Q: Which surface of the target does this nanobody cover?

A: A mostly helical patch on a bacterial GntR C-terminal domain-containing protein, where small alanines lie among charged and polar side chains.

Q: Here is the target: MIGLVEPRQGDGTVVCDLSADSLVNPLATMLLRKRELVGELLDVRKMIEPPLAARAATHAAPEEIAYLEAILRRQREKVRSGELAIEEDSEFHYTIARAAKNSVVLKVLDVLMDLLRESRARSLQVEGRLQRSLAGHQRILNAIKRRDAAGAEAAMYQHVEEIEEIVLKKF

And the starting nanobody: QVQLVESGGGLVQAGGSLRLSCAASGFLVSNAYTAWYRQAPGKEREWVAAIRSKTGAIKYADSVKGRFTISRDNAKNTVYLQMNSLKPEDTAVYYCYVMDWGEYWGQGTQVTVSA

In silico complex, binder last:
């Protein structure tokens, strides 16, 4: 097999589709596929992250809860200065997954977040999104501090759903 | 301004029934996650039942499954908790909880189940 056929990743799944519609408007076709992929990845987040938050509410050590609070304080400071807090956003979700005590799920989440990195960075620039993210993280942390597994699941589900609405509206 | 007003608590004999109401103002219950929590004396507040905002999906704590029913009336902007086959261990202050843009708690209504 020669190297002339390499899969393209990320922005550039350019499909050699010989249909007349694809030839006339290939950029629109690519954008629609990109939107669908992002939607499917966010759906996976809704399937796995809410149960991880529930497990974190049960299993998180006091030190892990304190670390989540520290992440939220740093995120709040960056939002106040107009900075994107993409690293703090990622670390919040990773810390919850680590507190769920399943190393396989942590690796799955890591891959998922990498695939969503561009869309997450773009969505954080939407007006009001940073304040919504802070509020969402605070609701999740409050439920974890209460040891409220059902509340943590609900808070995380709503958080990802709010992300989904903002991200998909921007397309 | 969001307000939550619980009612319907009281004293009831074991095996009896009560219906709690949570009347909401300042938002639509159809647009929010709404839940009931309870707190027995000297214990932590615990989740009892909830309705999800968009799907309307309902969940119950294992301790109340089959005995309690959560519902909402969108026209009255009210959430209900129908409590049947009550046991003394159900004695608690019951709180309405709403999660929308923020978190909101009602003042609570006392339920006492005598043996």
């Amino acid at each position: 097999m020669i190297g002339l056929v390499e899969p393209r990743q990320g922005d550039g799944t350019v499909v050699c589709d010989l249909s007349a519609d694809s030839l006339v408007n290939p950029l629109a076709t690519m954008l629609l596929r990109k939107r669908e992929l992002v939607g499917e990845l966010l759906d996976v987040r809704k399937m796995i992250e809410p149960p991880l938050a529930a497990r974190a509410a049960t299993h998180a050590a006091p030190e892990e809860i304190a670390y989540l609070e520290a992440i939220l304080r740093r995120q709040r400071e960056k939002v106040r200065s107009g900075e994107l807090a993409i690293e703090e956003d990622s670390e919040f979700h990773y810390t919850i997954a680590r507190a769920a005590k399943n190393s396989v799920v942590l690796k799955v989440l890591d891959v998922l977040m990498d695939l969503l990195r561009e869309s997450r960075a773009r969505s954080l620039q939407v007006e009001g999104r940073l304040q919504r993210s802070l509020a969402g993280h605070q609701r999740i942390l409050n439920a974890i501090k209460r040891r409220d597994a059902a509340g943590a699941e609900a808070a995380m589900y709503q958080h990802v759903e709010e992300i989904e609405e903002i991200v998909l509206k921007k397309f | 301004q969001v307000q939550l007003v619980e009612s319907g608590g009281g004293l009831v004999q074991a095996g009896g029934s009560l219906r709690l109401s949570c009347a909401a103002s300042g938002f639509l219950v159809s647009n929010a996650y709404t839940a009931w929590y309870r707190q027995a004396p000297g214990k932590e507040r615990e989740w009892v039942a909830a309705i999800r905002s968009k799907t309307g999906a309902i969940k119950y704590a294992d301790s109340v499954k089959g005995r309690f029913t959560i519902s909402r009336d969108n026209a009255k902007n009210t959430v209900y908790l129908q409590m049947n086959s009550l046991k003394p261990e159900d004695t608690a202050v019951y709180y309405c909880y709403v999660m929308d843009w923020g978190e909101y708690w009602g003042q609570g209504t006392q339920v006492t189940v005598s043996a």

How should I read the comparisons?

A: Structures and outcomes alike are computed, so experiments might show something different. Each variant is built on the best design so far, called the reference, and compared with it. Numbering is sequential along each chain and follows no antibody scheme.

Q: What effect do D100N and W101E have on binding?

A: Predicted binding is about the same, so the starting design remains the reference. These CDR3 positions keep their backbone hydrogen bonds, 100 to target Q158 and 101 to target R139, although the tryptophan's packing against target R132 is lost. Backbone bonds need no particular side chain, which may explain the tolerance.

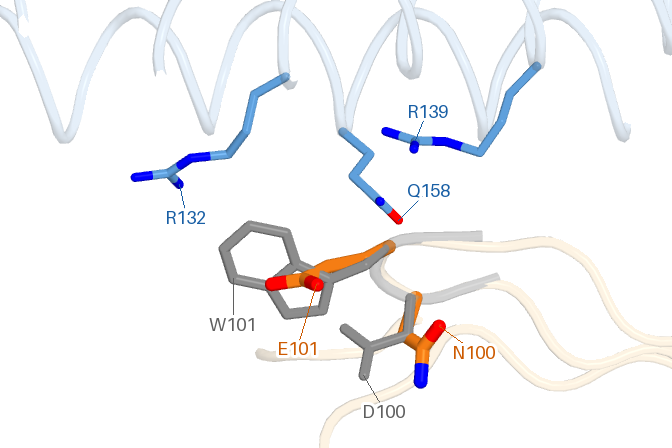
D100N and W101E near target R132, R139 and Q158, with old side chains gray, new ones orange and target residues blue. In every panel, a dashed line is a polar contact in that particular model; the description keeps to bonds found in a majority of the models.

Q: Which way does binding move with K54H and E103S?

A: Sharply downward, in the prediction. In the reference, binder K54 lies against target E161 and forms a salt bridge with E165. Binder E103 rests on target R139, hydrogen-bonds to N142 and pairs with R146. The variant cannot be placed reliably. Losing both charge pairs is a plausible cause, but their shares cannot be separated.

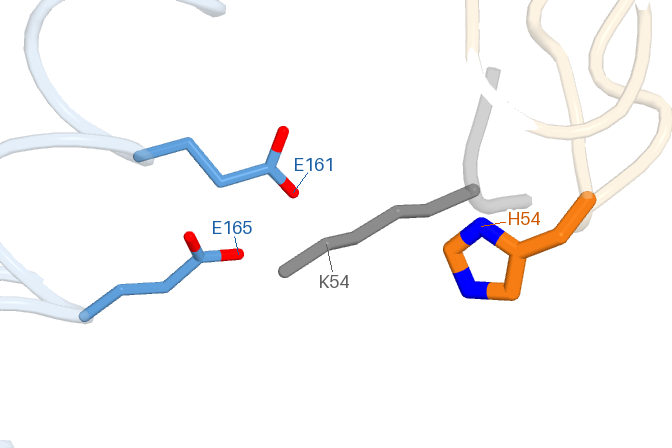
K54H laid onto the earlier pose, beside target E161 and E165.

Q: Is the variant with Y97V and G102T a poorer binder than the reference?

A: Yes, it is predicted to be far poorer. Both original CDR3 residues only graze the target, Y97 at R146 and G102 at R139, and the variant's position is uncertain. Such light contacts explain little, so the substitutions may instead disturb the loop's shape.

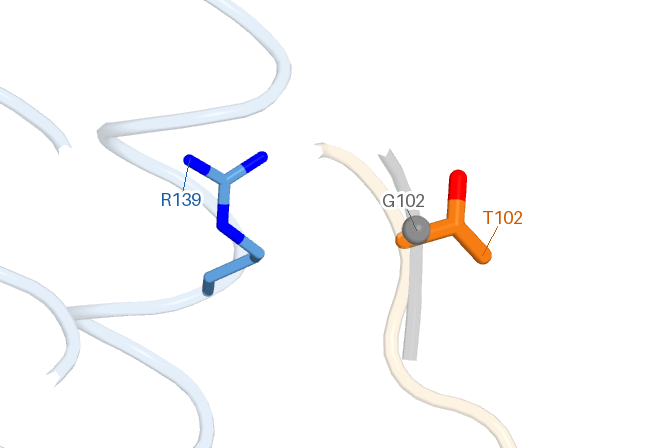
G102T laid onto the earlier pose, beside target R139.

Q: How does the variant with Y33F and D100G compare in affinity?

A: Its predicted affinity falls far short, and no dependable binding arrangement emerges. Binder Y33, in CDR1, originally sits against target A154, while D100 bonds through its backbone to target Q158. Phenylalanine removes a hydroxyl and glycine loosens the backbone; either could matter.

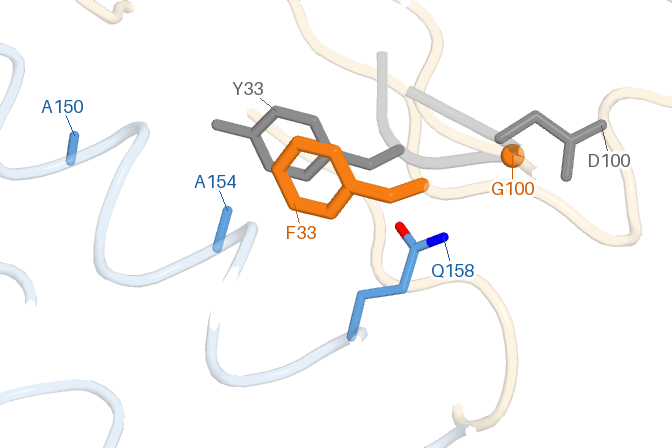
Y33F and D100G with target A150, A154 and Q158.

Q: Do G102A and E103Q impair binding?

A: Yes, modelled binding is severely impaired, leaving the new contacts uncertain. Glutamine can still hydrogen-bond but lacks the charge that binder E103 offers target R146. Alanine also restricts the backbone beside target R139, so the charge alone cannot be blamed.

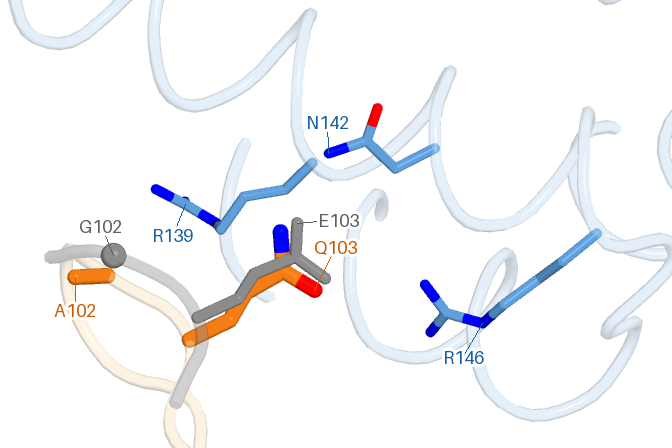
G102A and E103Q with target R139, N142 and R146.

Q: Do Y33L and R52K reduce the binder's hold?

A: Yes, the expected hold is greatly reduced, with no trustworthy placement. Binder Y33 and R52 originally lie against target A154 and Y157, respectively. Leucine stays hydrophobic and lysine stays positive, but both give up a flat group that may fit this surface better.

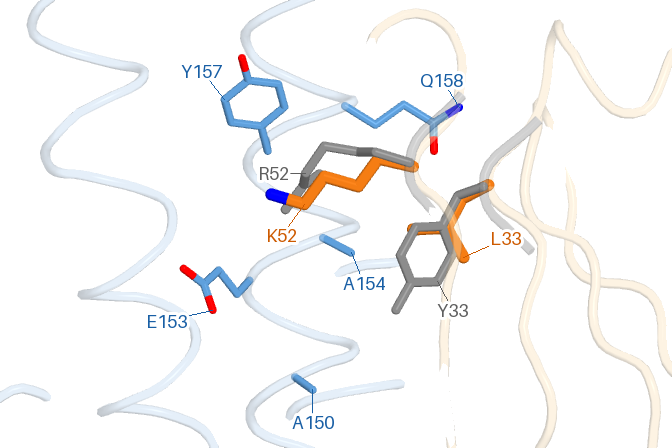
Y33L and R52K with target A150, E153, A154, Y157 and Q158.

Q: How would you characterise the effect of K54R and E103A?

A: Strongly unfavourable for predicted binding, and the complex is poorly defined. Arginine could in principle still pair with target E165, whereas alanine cannot reproduce the glutamate's bonds to target N142 and R146. That casts suspicion on E103A without isolating it.

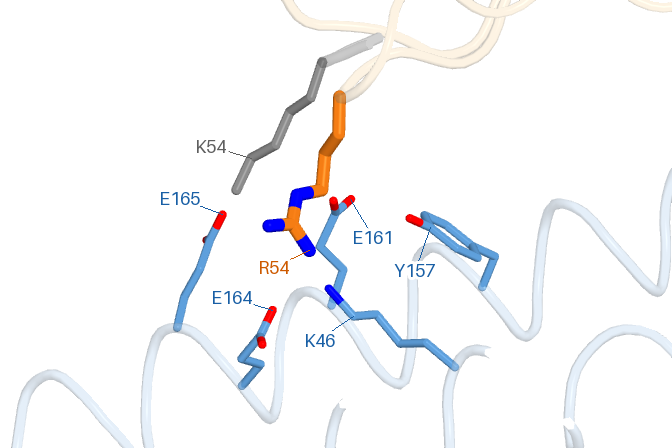
K54R laid onto the earlier pose, near target K46, Y157, E161, E164 and E165.

Q: In which direction do Y33L and E103G move binding?

A: Far downward, as computed, with no clear docking position. The ring against target A154 is replaced, and the side chain reaching target R139, N142 and R146 disappears. Either loss could be responsible.

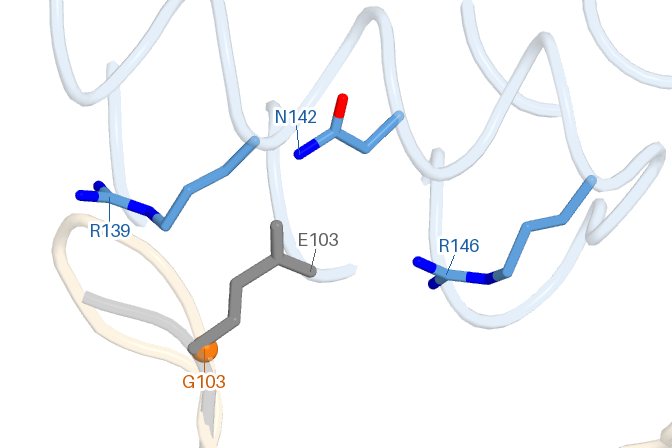
E103G laid onto the earlier pose, beside target R139, N142 and R146.

Q: Does R52W make a poorer binder?

A: Yes, a much poorer one in the prediction. Arginine leans on target Y157, while tryptophan also touches E153 and A154. Binder Y33 gains packing against target A150 and hydrogen bonds to D148 and the G151 backbone. However, binder K54 loses its salt bridge to target E165, and binder M99 loses its packing against target Q158. The bulky ring seems to shift the interface, and the added contacts evidently do not compensate.

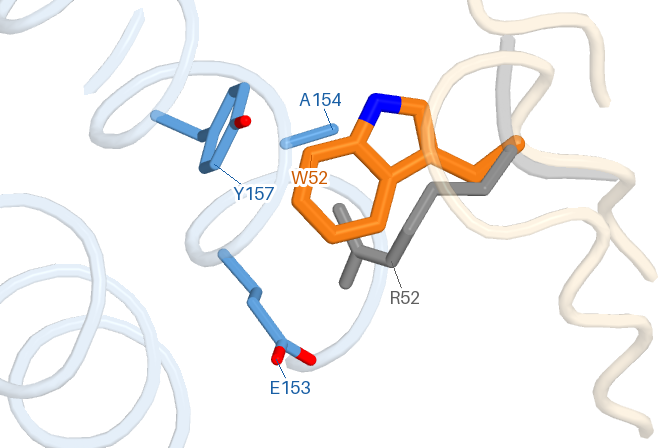
R52W with the old binder laid onto the new pose, beside target E153, A154 and Y157.

Q: Where does the variant with K54W and D100Y stand against the reference?

A: Far below it in expected affinity, with its placement unresolved. Tryptophan cannot replace the lysine's salt bridge to target E165, and tyrosine adds bulk where the binder's backbone meets target Q158. Lost charge, crowding or both could contribute.

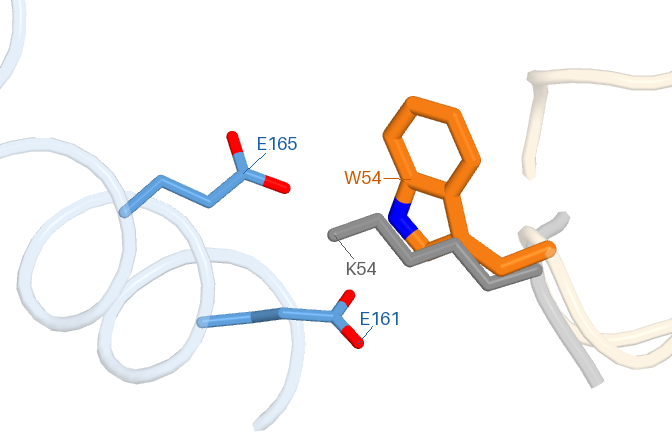
K54W laid onto the earlier pose, beside target E161 and E165.

Q: Does W101L impair binding?

A: No, predicted binding is essentially intact, though the substitution is not carried forward. Leucine keeps both the packing against target R132 and the backbone hydrogen bond to R139, so a large aromatic ring appears unnecessary here.

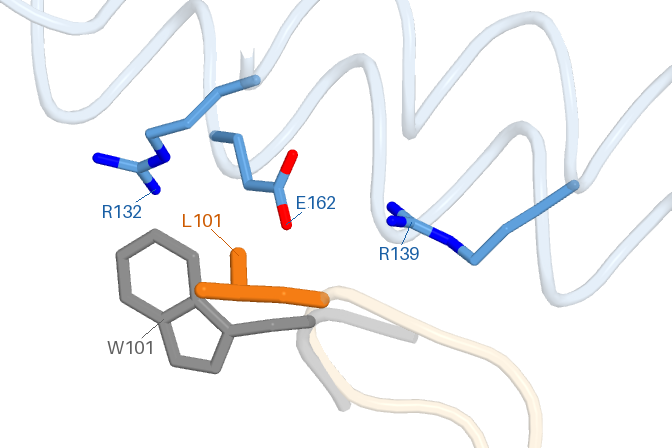
W101L with target R132, R139 and E162.

Q: Do R52K and K54R loosen the hold on the target?

A: Yes, the modelled hold is far weaker, and the new contacts cannot be trusted. Both CDR2 positions stay positive, so charge alone seems insufficient. Side-chain shape may matter for binder R52 against target Y157, for binder K54 beside target E161 and E165, or for both.

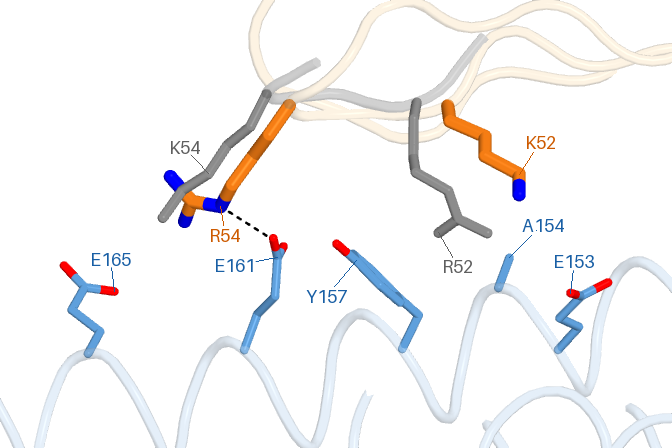
R52K and K54R with target E153, A154, Y157, E161 and E165.

Q: What is the effect of S53A?

A: Favourable: predicted binding improves, and this variant becomes the reference. Neither serine nor alanine at this CDR2 position touches the target consistently, so contacts do not explain the gain. Alanine might favour a useful loop shape next to binder R52.

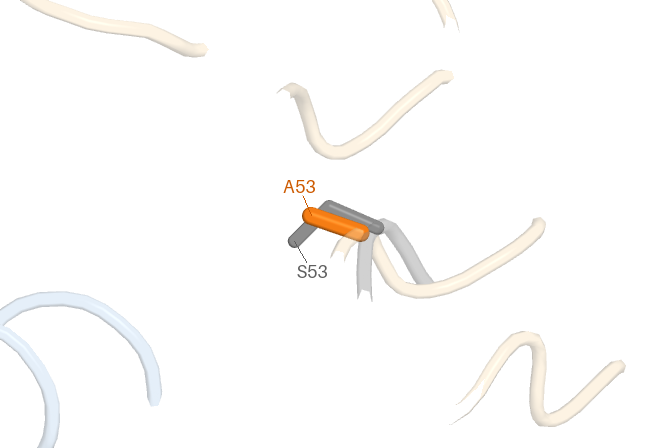
S53A, with no target residue close enough to draw.

Q: Which way does Y97V take binding?

A: Steeply downward in the prediction, with no convincing placement. Binder Y97 only brushes target R146, yet this time its replacement alone is enough for a large loss. Its ring may support the base of CDR3 in a way that the smaller, branched valine cannot.

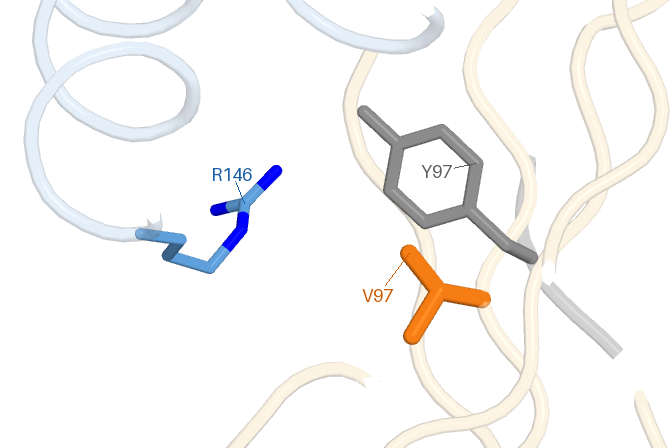
Y97V beside target R146.

Q: Is the variant with Y97R and M99H a poorer binder?

A: Yes, it is computed to be much poorer, and its position is unclear. Binder M99 normally nestles among target R139, A154, A155 and Q158, where a rigid, more polar histidine may fit badly. Y97R also brings positive charge near target R146. Either could do the damage.

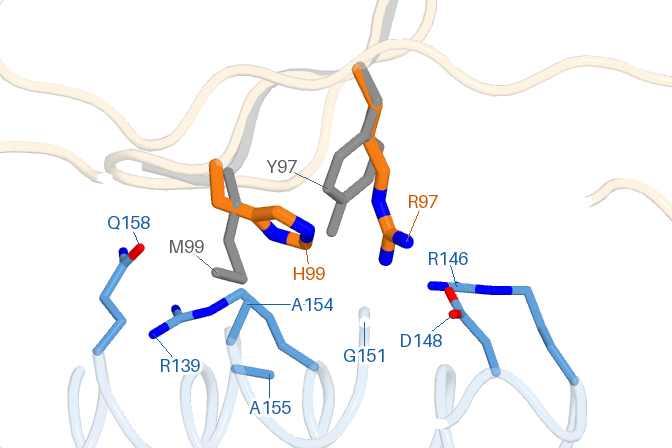
Y97R and M99H laid onto the earlier pose, near target R139, R146, A154, A155 and Q158.

Q: How does the variant with D100L and W101L compare with the reference?

A: It outperforms the reference in predicted affinity and replaces it, keeping S53A. Binder position 100 has backbone hydrogen bonds to target R139 and Q158 both before and after. L101 retains the backbone bond to target R139 and the packing against R132, and now reaches A135 too. That nonpolar contact may help, but W101L alone is neutral in the starting design, so the gain could come from D100L or from the combination.

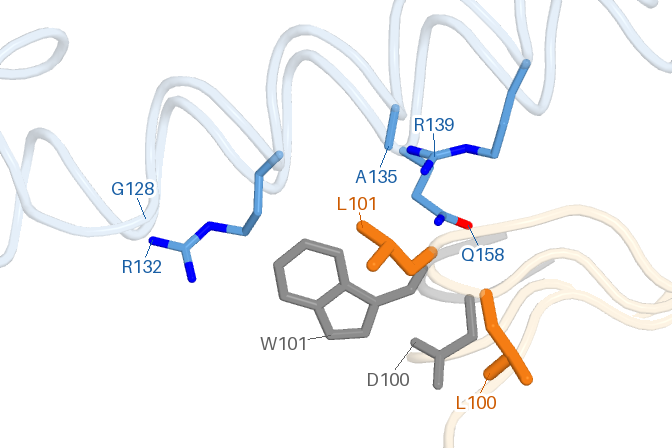
D100L and W101L with target G128, R132, A135, R139 and Q158.

Q: Do L28T and T34M impair binding?

A: No, they improve predicted binding, and both join the reference. Neither CDR1 position has a lasting target contact before or after. An indirect effect on the nanobody's own packing is possible, and neither substitution can be credited separately.

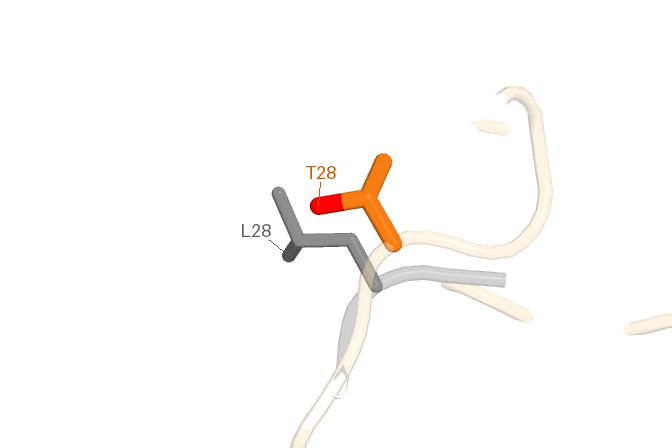
L28T, with no target residue close enough to draw.

Q: Do Y33E and E103R reduce the binder's hold?

A: Yes, the predicted hold drops greatly, and no reliable complex results. Y33E swaps the ring against target A154 for a charged group. E103R reverses the charge facing target R139 and R146, plausibly turning attraction into repulsion. The reference is unchanged.

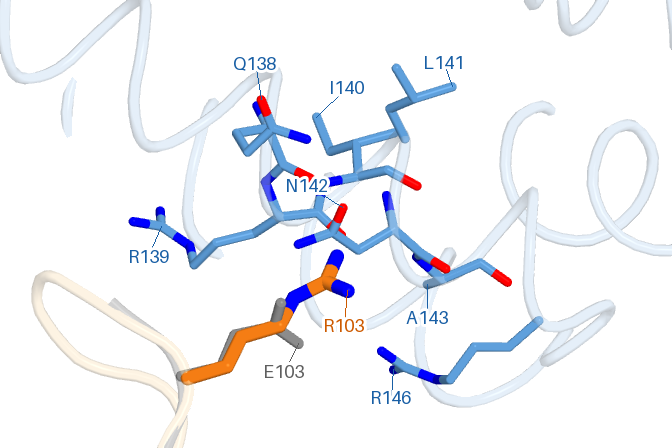
E103R laid onto the earlier pose, among target residues including R139, N142 and R146.

Q: Which design is best overall?

A: The one carrying L28T, T34M, S53A, D100L and W101L. It is predicted to bind far better than the start, with a confidently modelled interface.

Its sequence is: QVQLVESGGGLVQAGGSLRLSCAASGFTVSNAYMAWYRQAPGKEREWVAAIRAKTGAIKYADSVKGRFTISRDNAKNTVYLQMNSLKPEDTAVYYCYVMLLGEYWGQGTQVTVSA

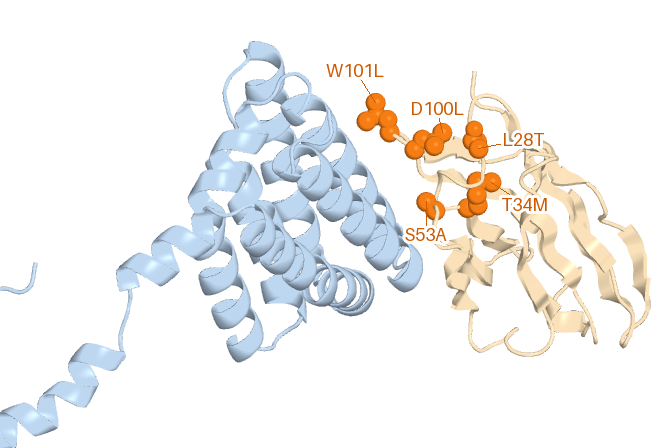
The final complex, with the target pale blue, the binder pale orange and side chains that differ from the start as orange spheres.

Q: What does this target want from a binder?

A: The predictions favour nonpolar packing over its alanines: binder Y33 on target A154, W47 on A150, and M99 across A154 and A155. Polar partners surround these, with binder Y37 hydrogen-bonded to target D148, K59 paired with E153, and R52 lying against Y157. W47, Y37 and K59 are never varied, so their importance is inferred from contacts alone. Binder K54's initial salt bridge is absent from the best design and may be dispensable.

In CDR3, the predictions favour glutamate at 103, facing target R139, N142 and R146. Every variant replacing it fares far worse, although each also carries another substitution. Positions 100 and 101 bond through their backbones and accept some variety, with paired leucines doing best. Away from the contacts, A53 and the pairing of T28 with M34 are favoured.

The clearest things to avoid are tryptophan at binder position 52 and valine at 97. The paired substitutions also argue for caution in replacing binder Y33, R52, M99, G102 or E103, even with a chemically similar residue.